Client: The target is a bacterial helicase-related protein: MIELLTKKHPKEKVLVFSQFADTVRYLERRLKGAGVNAMAAVSGDTSDPTSFAWRFSPGSNNKRDKIKIAEELRVLIATDVLSEGQNLQDGAILVNYDLP

The starting nanobody, numbered sequentially along its chain, is: EVQLVESGGGLVQAGDSLRLSCTASGRTSSIIVMAWFRQAPGKEREFVSVIISVIGLPDYADSVRGRFSISADSAKNTVYLQMNSLKPEDTAVYYCAVELKSEGSLNINLGNLSHWGQGTQVTVSS

Predicted complex (target, then binder):
């Protein structure tokens, strides 16, 4: 694990975006294998994407009292399905993971 | 303002190893993405490897997966690319690139990083 990444930004919320669902699933597998537990993947076939937005961004959705710390997400990997109508403002960093 | 200097390139034979270094100076405490790209003569620049600091997970192009390894030494503001089992197809100028965290919300595009080094030549003869 790269020390710079976890020590400097232990609570930074990251939205990782790809237009391809296969990339989202790839990244989900990679992060689970690396031991990242506060993470979820959302694509167009995900039921209830709003619940993931609340777990990722409980402050900005006024859900802090309803989302337990153990349920809160630090990393959300998503296709553009979440860009429509969801509040993800607790996330400080957006990464577009469409590699050339 | 950040400046990047690559080093460690050279001429080697197929099957050899090289380790590239990229040392950053300036606003290095803001670096949140470190990546390697390469460009062979007459070809478009292509992705090689990346570390995204807030995720902590290295990734690689399929053509180098299993042979190349990216790592970083934050105390030295340096990112490394260990290149093993080199092939003539790996011949290229290798570029270090970074993205900095700005104030407020940050939108990072891995296809278009904002800070680049001048490159180091790697030549692999058969």
């Amino acid at each position: 694990m790269i020390e710079l990444l976890t020590k400097k930004h232990p609570k930074e919320k990251v939205l990782v975006f790809s237009q391809f669902a296969d990339t989202v699933r790839y990244l989900e597998r990679r992060l689970k294998g690396a031991g990242v537990n506060a993470m979820a993947a959302v694509s167009g076939d995900t039921s209830d994407p709003t619940s993931f937005a609340w777990r990722f961004s409980p402050g900005s959705n006024n859900k802090r009292d309803k989302i337990k710390i153990a349920e809160e997400l630090r990393v959300l990997i998503a296709t553009d399905v979440l860009s429509e109508g969801q509040n993800l403002q607790d996330g400080a960093i957006l990464v577009n993971y469409d590699l050339p | 303002e950040v400046q990047l200097v690559e080093s460690g390139g050279g001429l080697v034979q197929a099957g050899d190893s090289l380790r590239l270094s990229c040392t950053a100076s300036g606003r290095t405490s803001s670096i949140i993405v470190m990546a390697w790209f390469r460009q062979a003569p007459g070809k478009e620049r292509e992705f090689v490897s990346v570390i995204i600091s807030v995720i902590g997970l290295p990734d690689y192009a399929d053509s180098v997966r299993g042979r190349f390894s990216i790592s970083a030494d934050s105390a030295k503001n340096t990112v490394y690319l260990q290149m093993n089992s080199l092939k003539p197809e790996d011949t290229a100028v290798y570029y270090c690139a970074v993205e900095l965290k700005s104030e407020g919300s940050l939108n990072i595009n891995l296809g278009n990083l904002s800070h680049w080094g001048q490159g180091t030549q790697v030549t692999v003869s058969s």

Consultant: Every structure and every effect on binding here is computed rather than measured.

Client: The first trial changes binder Leu110 to Phe. This CDR3 leucine rests against target Val95, Tyr97 and Leu99 and pairs its backbone with Asn96. How does the substitution alter recognition?

Consultant: Predicted recognition is about unchanged, so leucine stays. Phenylalanine keeps the nonpolar contacts but loses the backbone hydrogen bond, and binder Asp59 loses its salt bridge to target Arg30. The patch seems to accept a ring without rewarding it.

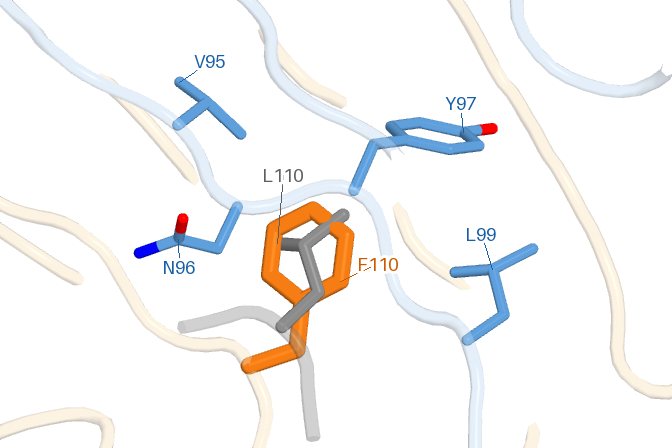
Leu110 to Phe, with the old side chain gray, the new one orange, and target Val95, Asn96, Tyr97 and Leu99 blue. Dashes in these pictures mark polar contacts in a single prediction; the text counts only contacts that most of the models share.

Client: Binder Val50, in CDR2, only grazes target Tyr97. If Val50 to Asn were the only difference from the running best, would binding remain the same?

Consultant: No, predicted binding would fall sharply. No reliable pose emerges, so contacts cannot explain it. Perhaps valine supports the loop in a way a polar amide cannot.

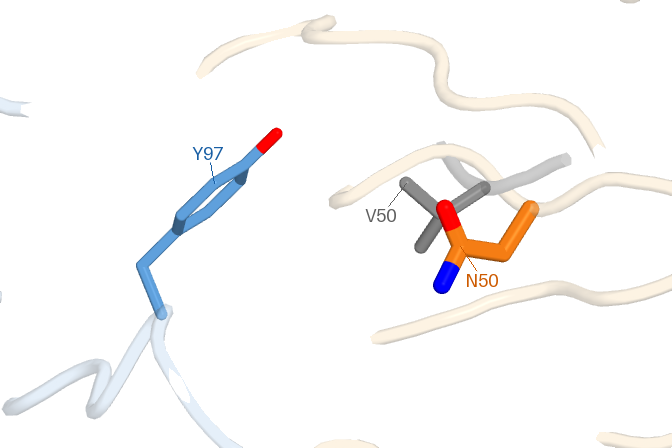
Val50 to Asn, beside target Tyr97.

Client: Binder Asp59 hydrogen-bonds to target Tyr26 and Tyr97 and forms a salt bridge with Arg30, while binder Asn109 brushes target Asn96. Is binding better after Asp59 to Phe with Asn109 to His?

Consultant: No, it is predicted to be far worse, and the binder cannot be placed confidently. Losing aspartate's polar network is a plausible cause, but the substitutions are not separated.

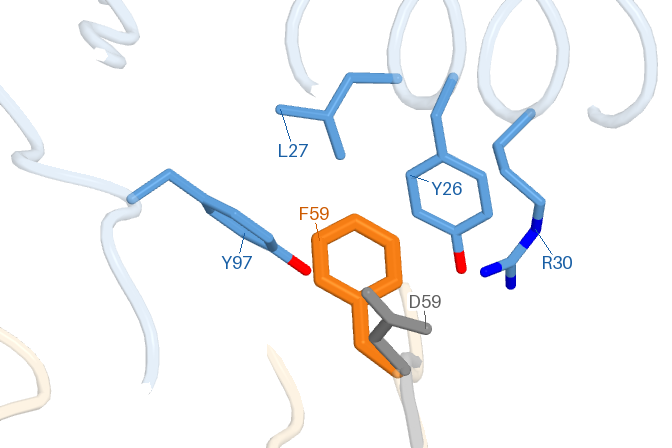
Asp59 to Phe, laid onto the earlier design's pose, with target Tyr26, Leu27, Arg30 and Tyr97.

Client: Binder Val54 nestles against target His9, Val14 and Ile93, its backbone bonding to Arg74. Suppose Val54 to Thr and Asp59 to Glu were present. Would this be a poorer binder?

Consultant: Yes, a far poorer one in the prediction, with no dependable pose. A hydroxyl may suit that largely nonpolar site badly, or the longer acid may misalign with its partners.

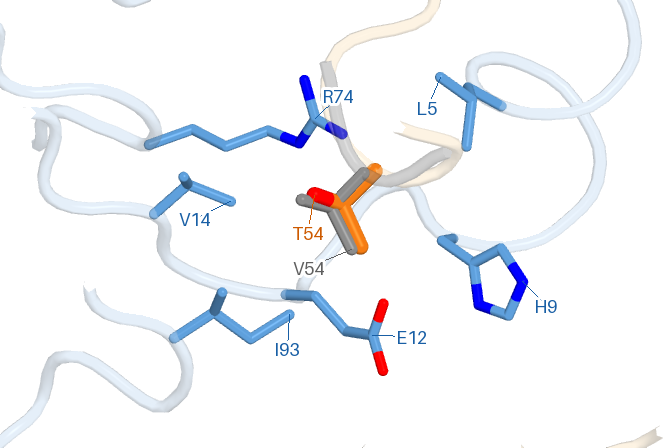
Val54 to Thr, among target Leu5, His9, Glu12, Val14, Arg74 and Ile93.

Client: Binder Leu106, in CDR3, pairs its backbone with target Ala92 and Leu94. What does Leu106 to Gln do to recognition?

Consultant: Predicted recognition improves, and this becomes the running best. The pairing persists, while binder Lys101 trades its salt bridge with target Glu12 for contact with Ile93. The contacts offer no clear reason, though a position that binds through its backbone may not need a greasy side chain.

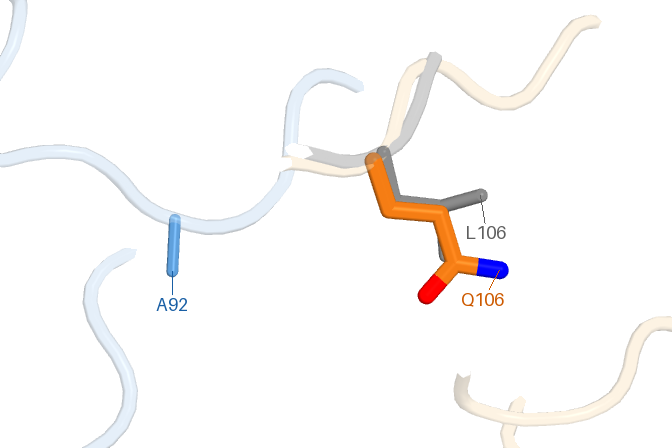
Leu106 to Gln, beside target Ala92.

Client: Binder Ser105 skims target Gly91 and Ala92. With Ser105 to Pro as the only difference, would binding stay the same?

Consultant: Yes, it is expected to stay about level, and serine remains. Proline only brushes target Ala92, so probably little is at stake.

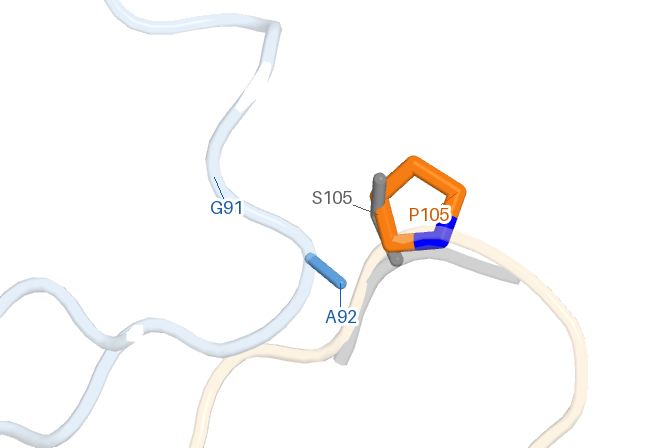
Ser105 to Pro, near target Gly91 and Ala92.

Client: Binder Asn107 hardly reaches target Leu94. Is binding better after Asn107 to Gln, or not?

Consultant: Not better; it is predicted to be much the same, so the running best stands. The longer side chain does lie against target Leu94, apparently adding little.

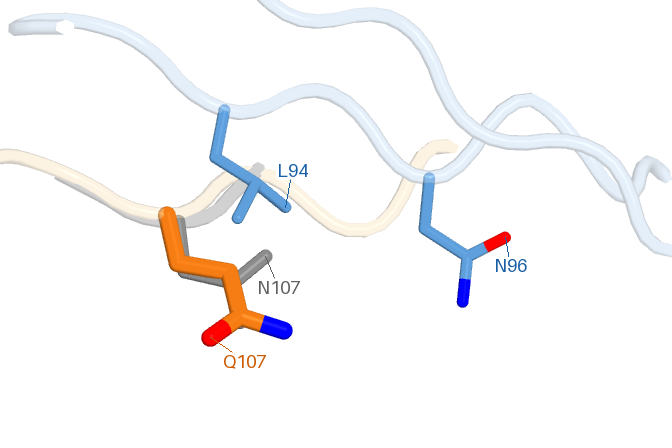
Asn107 to Gln, with target Leu94 and Asn96.

Client: Binder Val50 grazes target Tyr97, and binder Lys101 leans on target Ile93. Suppose Val50 to Tyr and Lys101 to Ile were present. Would binding suffer?

Consultant: Yes, severely, according to the prediction, and no trustworthy pose results. The ring might crowd CDR2, or losing the charge near target Glu12 might matter.

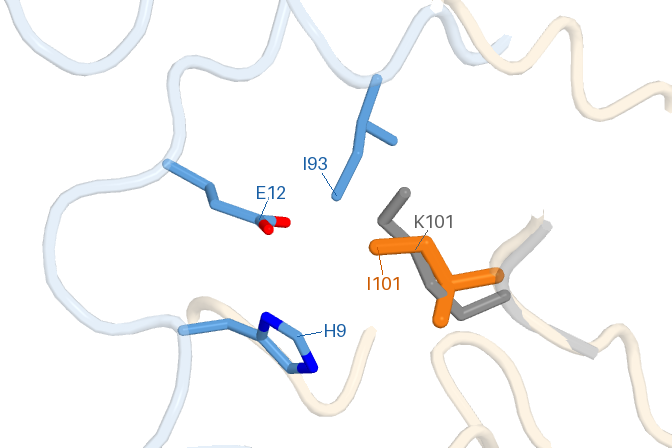
Lys101 to Ile, with target His9, Glu12 and Ile93.

Client: Binder Pro58, in CDR2, makes a backbone hydrogen bond to target Arg30. How does Pro58 to Ile alter recognition?

Consultant: Modelled recognition improves, and Ile58 joins the running best. That bond remains, and binder Arg65 loses its hydrogen bond to target Tyr26, so contacts do not explain the gain. Removing proline's constraint may let the loop settle more comfortably.

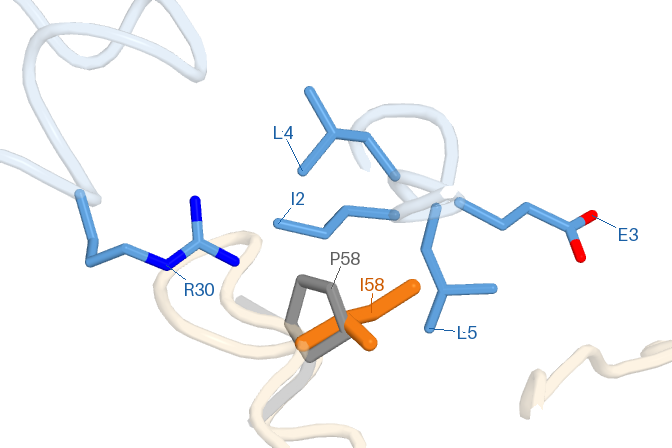
Pro58 to Ile, with target Ile2, Glu3, Leu4, Leu5 and Arg30.

Client: Binder Asn107 now rests on target Leu94. Binder Ile108 contacts target Ile93 and Val95 and pairs its backbone with Leu94 and Asn96. If Asn107 to Tyr and Ile108 to Leu were the only differences, would binding hold?

Consultant: No, predicted binding would decrease, so neither is kept. Tyrosine adds a hydrogen bond to target Asn96, while leucine keeps the pairing but loses target Ile93. Beta-branched isoleucine may suit a strand better, though either substitution could be responsible.

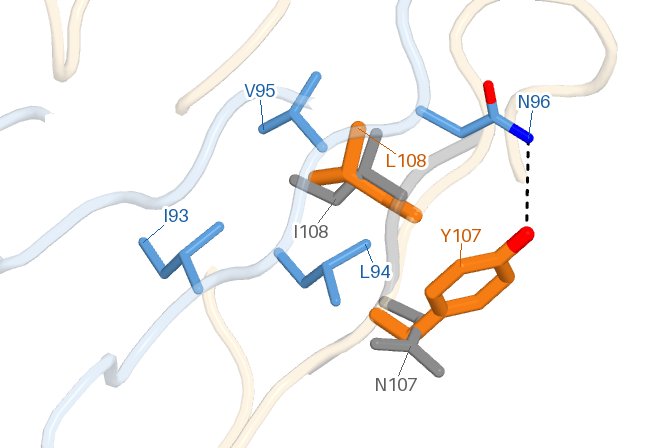
Asn107 to Tyr and Ile108 to Leu, along target Ile93, Leu94, Val95 and Asn96.

Client: Binder Leu110 still covers target Val95, Tyr97 and Leu99. Is binding better after Leu110 to Ile?

Consultant: No, computed binding is about unchanged, and leucine stays. Isoleucine keeps those contacts and the backbone bond to target Asn96. Together with phenylalanine, it suggests that this patch tolerates several hydrophobic shapes.

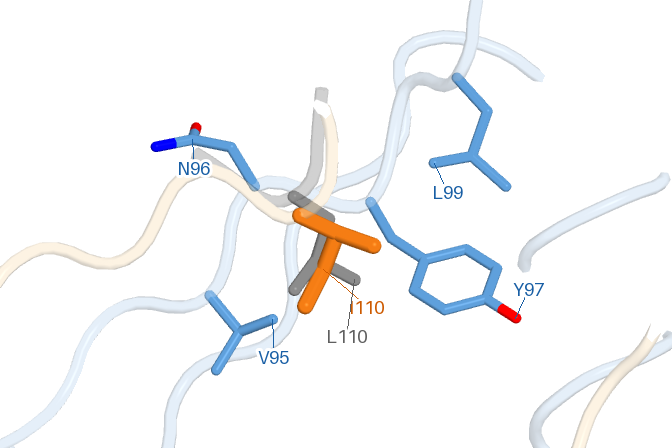
Leu110 to Ile, with target Val95, Asn96, Tyr97 and Leu99.

Client: Binder Leu57 sits against target Arg30, Leu31 and Tyr97, and binder Asn107 against target Leu94. Suppose Leu57 to Phe and Asn107 to Gln were present. Would the binder be poorer?

Consultant: No, it is predicted to be about as good, and neither is carried forward. Glutamine keeps its neighbour and the ring additionally reaches target Leu27, but binder Val54 loses target His9. Gain and loss may cancel.

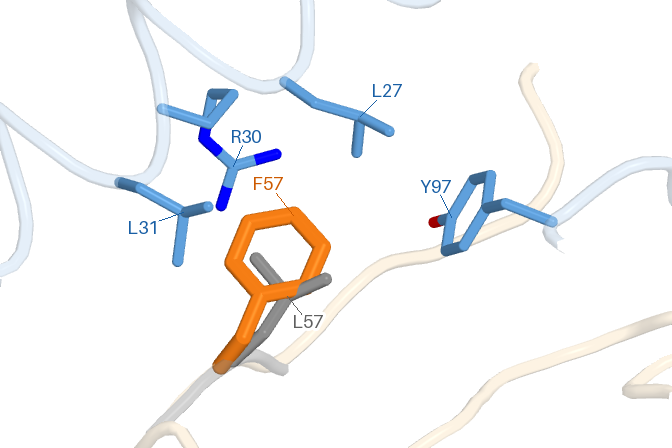
Leu57 to Phe, with target Leu27, Arg30, Leu31 and Tyr97.

Client: Binder Ile31, in CDR1, has no consistent contact with the target. How does Ile31 to Tyr affect recognition?

Consultant: Predicted recognition is essentially unchanged, so isoleucine stays. Tyrosine reaches target Met1, but a chain end may be too mobile to offer much grip.

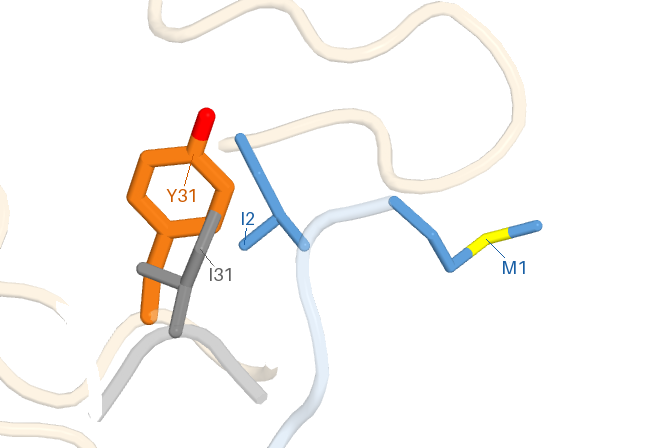
Ile31 to Tyr, near target Met1 and Ile2.

Client: Binder Lys101 touches target Glu12 and Ile93, and binder Asn107 touches target Leu94. If only Lys101 to Arg and Asn107 to Gln differed, would binding remain the same?

Consultant: No, predicted binding would increase, and both enter the running best. Arginine forms a salt bridge with target Glu12 while keeping Ile93, and glutamine stays on Leu94. Binder Arg65 and Asn109 gain hydrogen bonds to target Tyr26 and Asn96, respectively. Since Asn107 to Gln alone is neutral in an earlier design, arginine's reach is the likelier cause, although arginine is not tried alone.

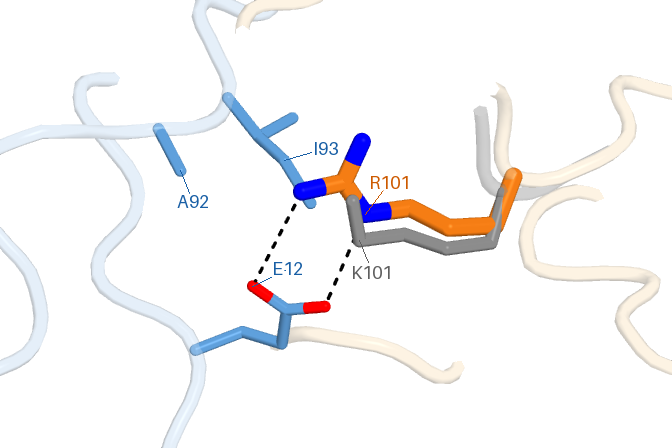
Lys101 to Arg, with target Glu12, Ala92 and Ile93.

Client: Binder Ile55, in CDR2, tucks against target Val14, Leu31 and Val75. Is binding better after Ile55 to Phe, or not?

Consultant: It is predicted to be worse, so isoleucine stays. The ring exchanges target Val75 for Val16, and contacts appear elsewhere, including a backbone bond between binder Gly111 and target Asp98. These do not explain the decline; the pocket may fit a compact, branched side chain better.

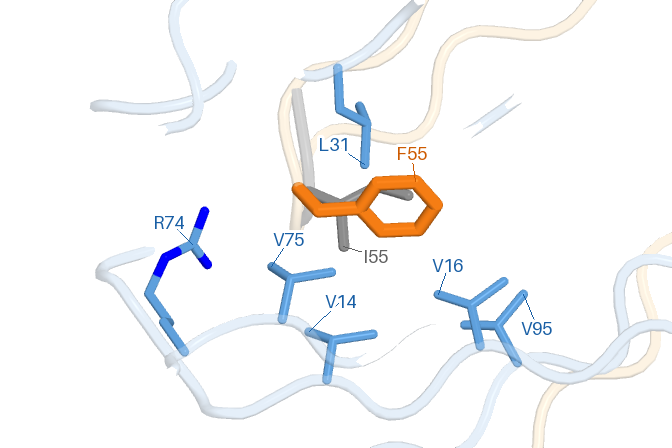
Ile55 to Phe, among target Val14, Val16, Leu31, Arg74, Val75 and Val95.

Client: Binder Arg101 engages target Glu12 and Ile93, while binder Ser105 skims target Ala92. Suppose Arg101 to Val and Ser105 to Tyr were present. Would this be a poorer binder?

Consultant: Yes, the prediction is poorer, and neither is kept. Tyrosine meets target Leu94, but valine only grazes His9 and Ile93. The lost salt bridge is a likely cause, though tyrosine may contribute.

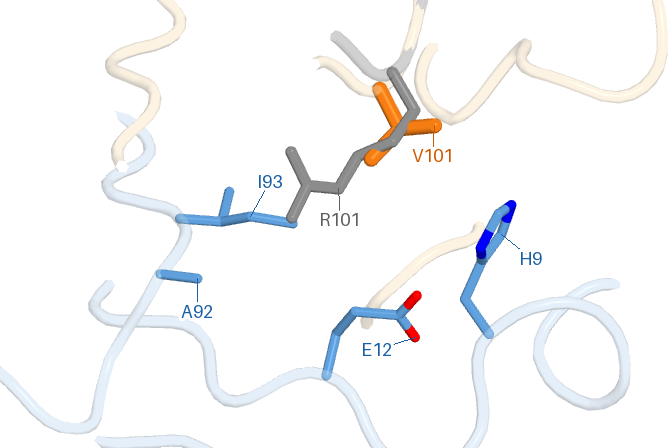
Arg101 to Val, with target His9, Glu12, Ala92 and Ile93.

Client: Which design is best overall?

Consultant: The one carrying Pro58 to Ile, Lys101 to Arg, Leu106 to Gln and Asn107 to Gln. It is predicted to bind far better than the start, with moderate confidence in its modelled interface.

Its sequence is: EVQLVESGGGLVQAGDSLRLSCTASGRTSSIIVMAWFRQAPGKEREFVSVIISVIGLIDYADSVRGRFSISADSAKNTVYLQMNSLKPEDTAVYYCAVELRSEGSQQINLGNLSHWGQGTQVTVSS

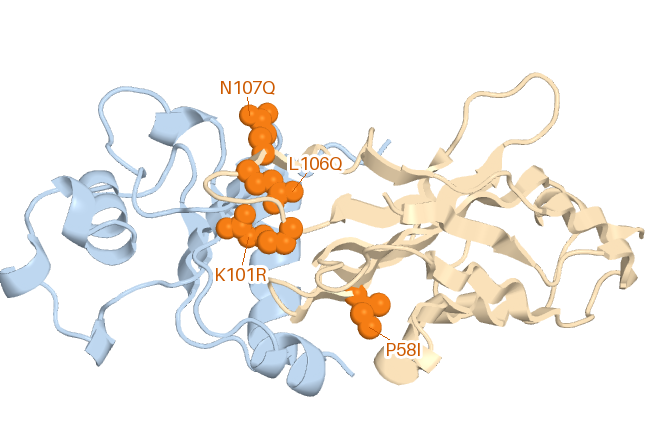
The final complex, with the target pale blue, the binder pale orange and side chains that differ from the start as orange spheres.

Client: What does this target want from a binder?

Consultant: The predictions favor a CDR3 that lies alongside the target's strand, with binder positions 106, 108 and 110 pairing their backbones with target Ala92, Leu94 and Asn96. Glutamine is preferred to leucine at 106, isoleucine is the safer choice at 108, and 110 accepts several hydrophobic side chains. At binder position 101, they favor a long, positive side chain that reaches target Glu12.

In CDR2, they favor keeping the aliphatic Val54, Ile55 and Leu57 against the nonpolar surface around target Val14 and Leu31, isoleucine over proline at 58, and Asp59 facing target Tyr26 and Tyr97.

They argue against phenylalanine at binder position 55 and asparagine at 50. Replacing binder Val54 or Asp59, putting tyrosine at 50 or removing the charge at 101 also looks risky, though that evidence comes from paired substitutions. No design with an added aromatic ring improves predicted binding, even when the ring makes new contacts.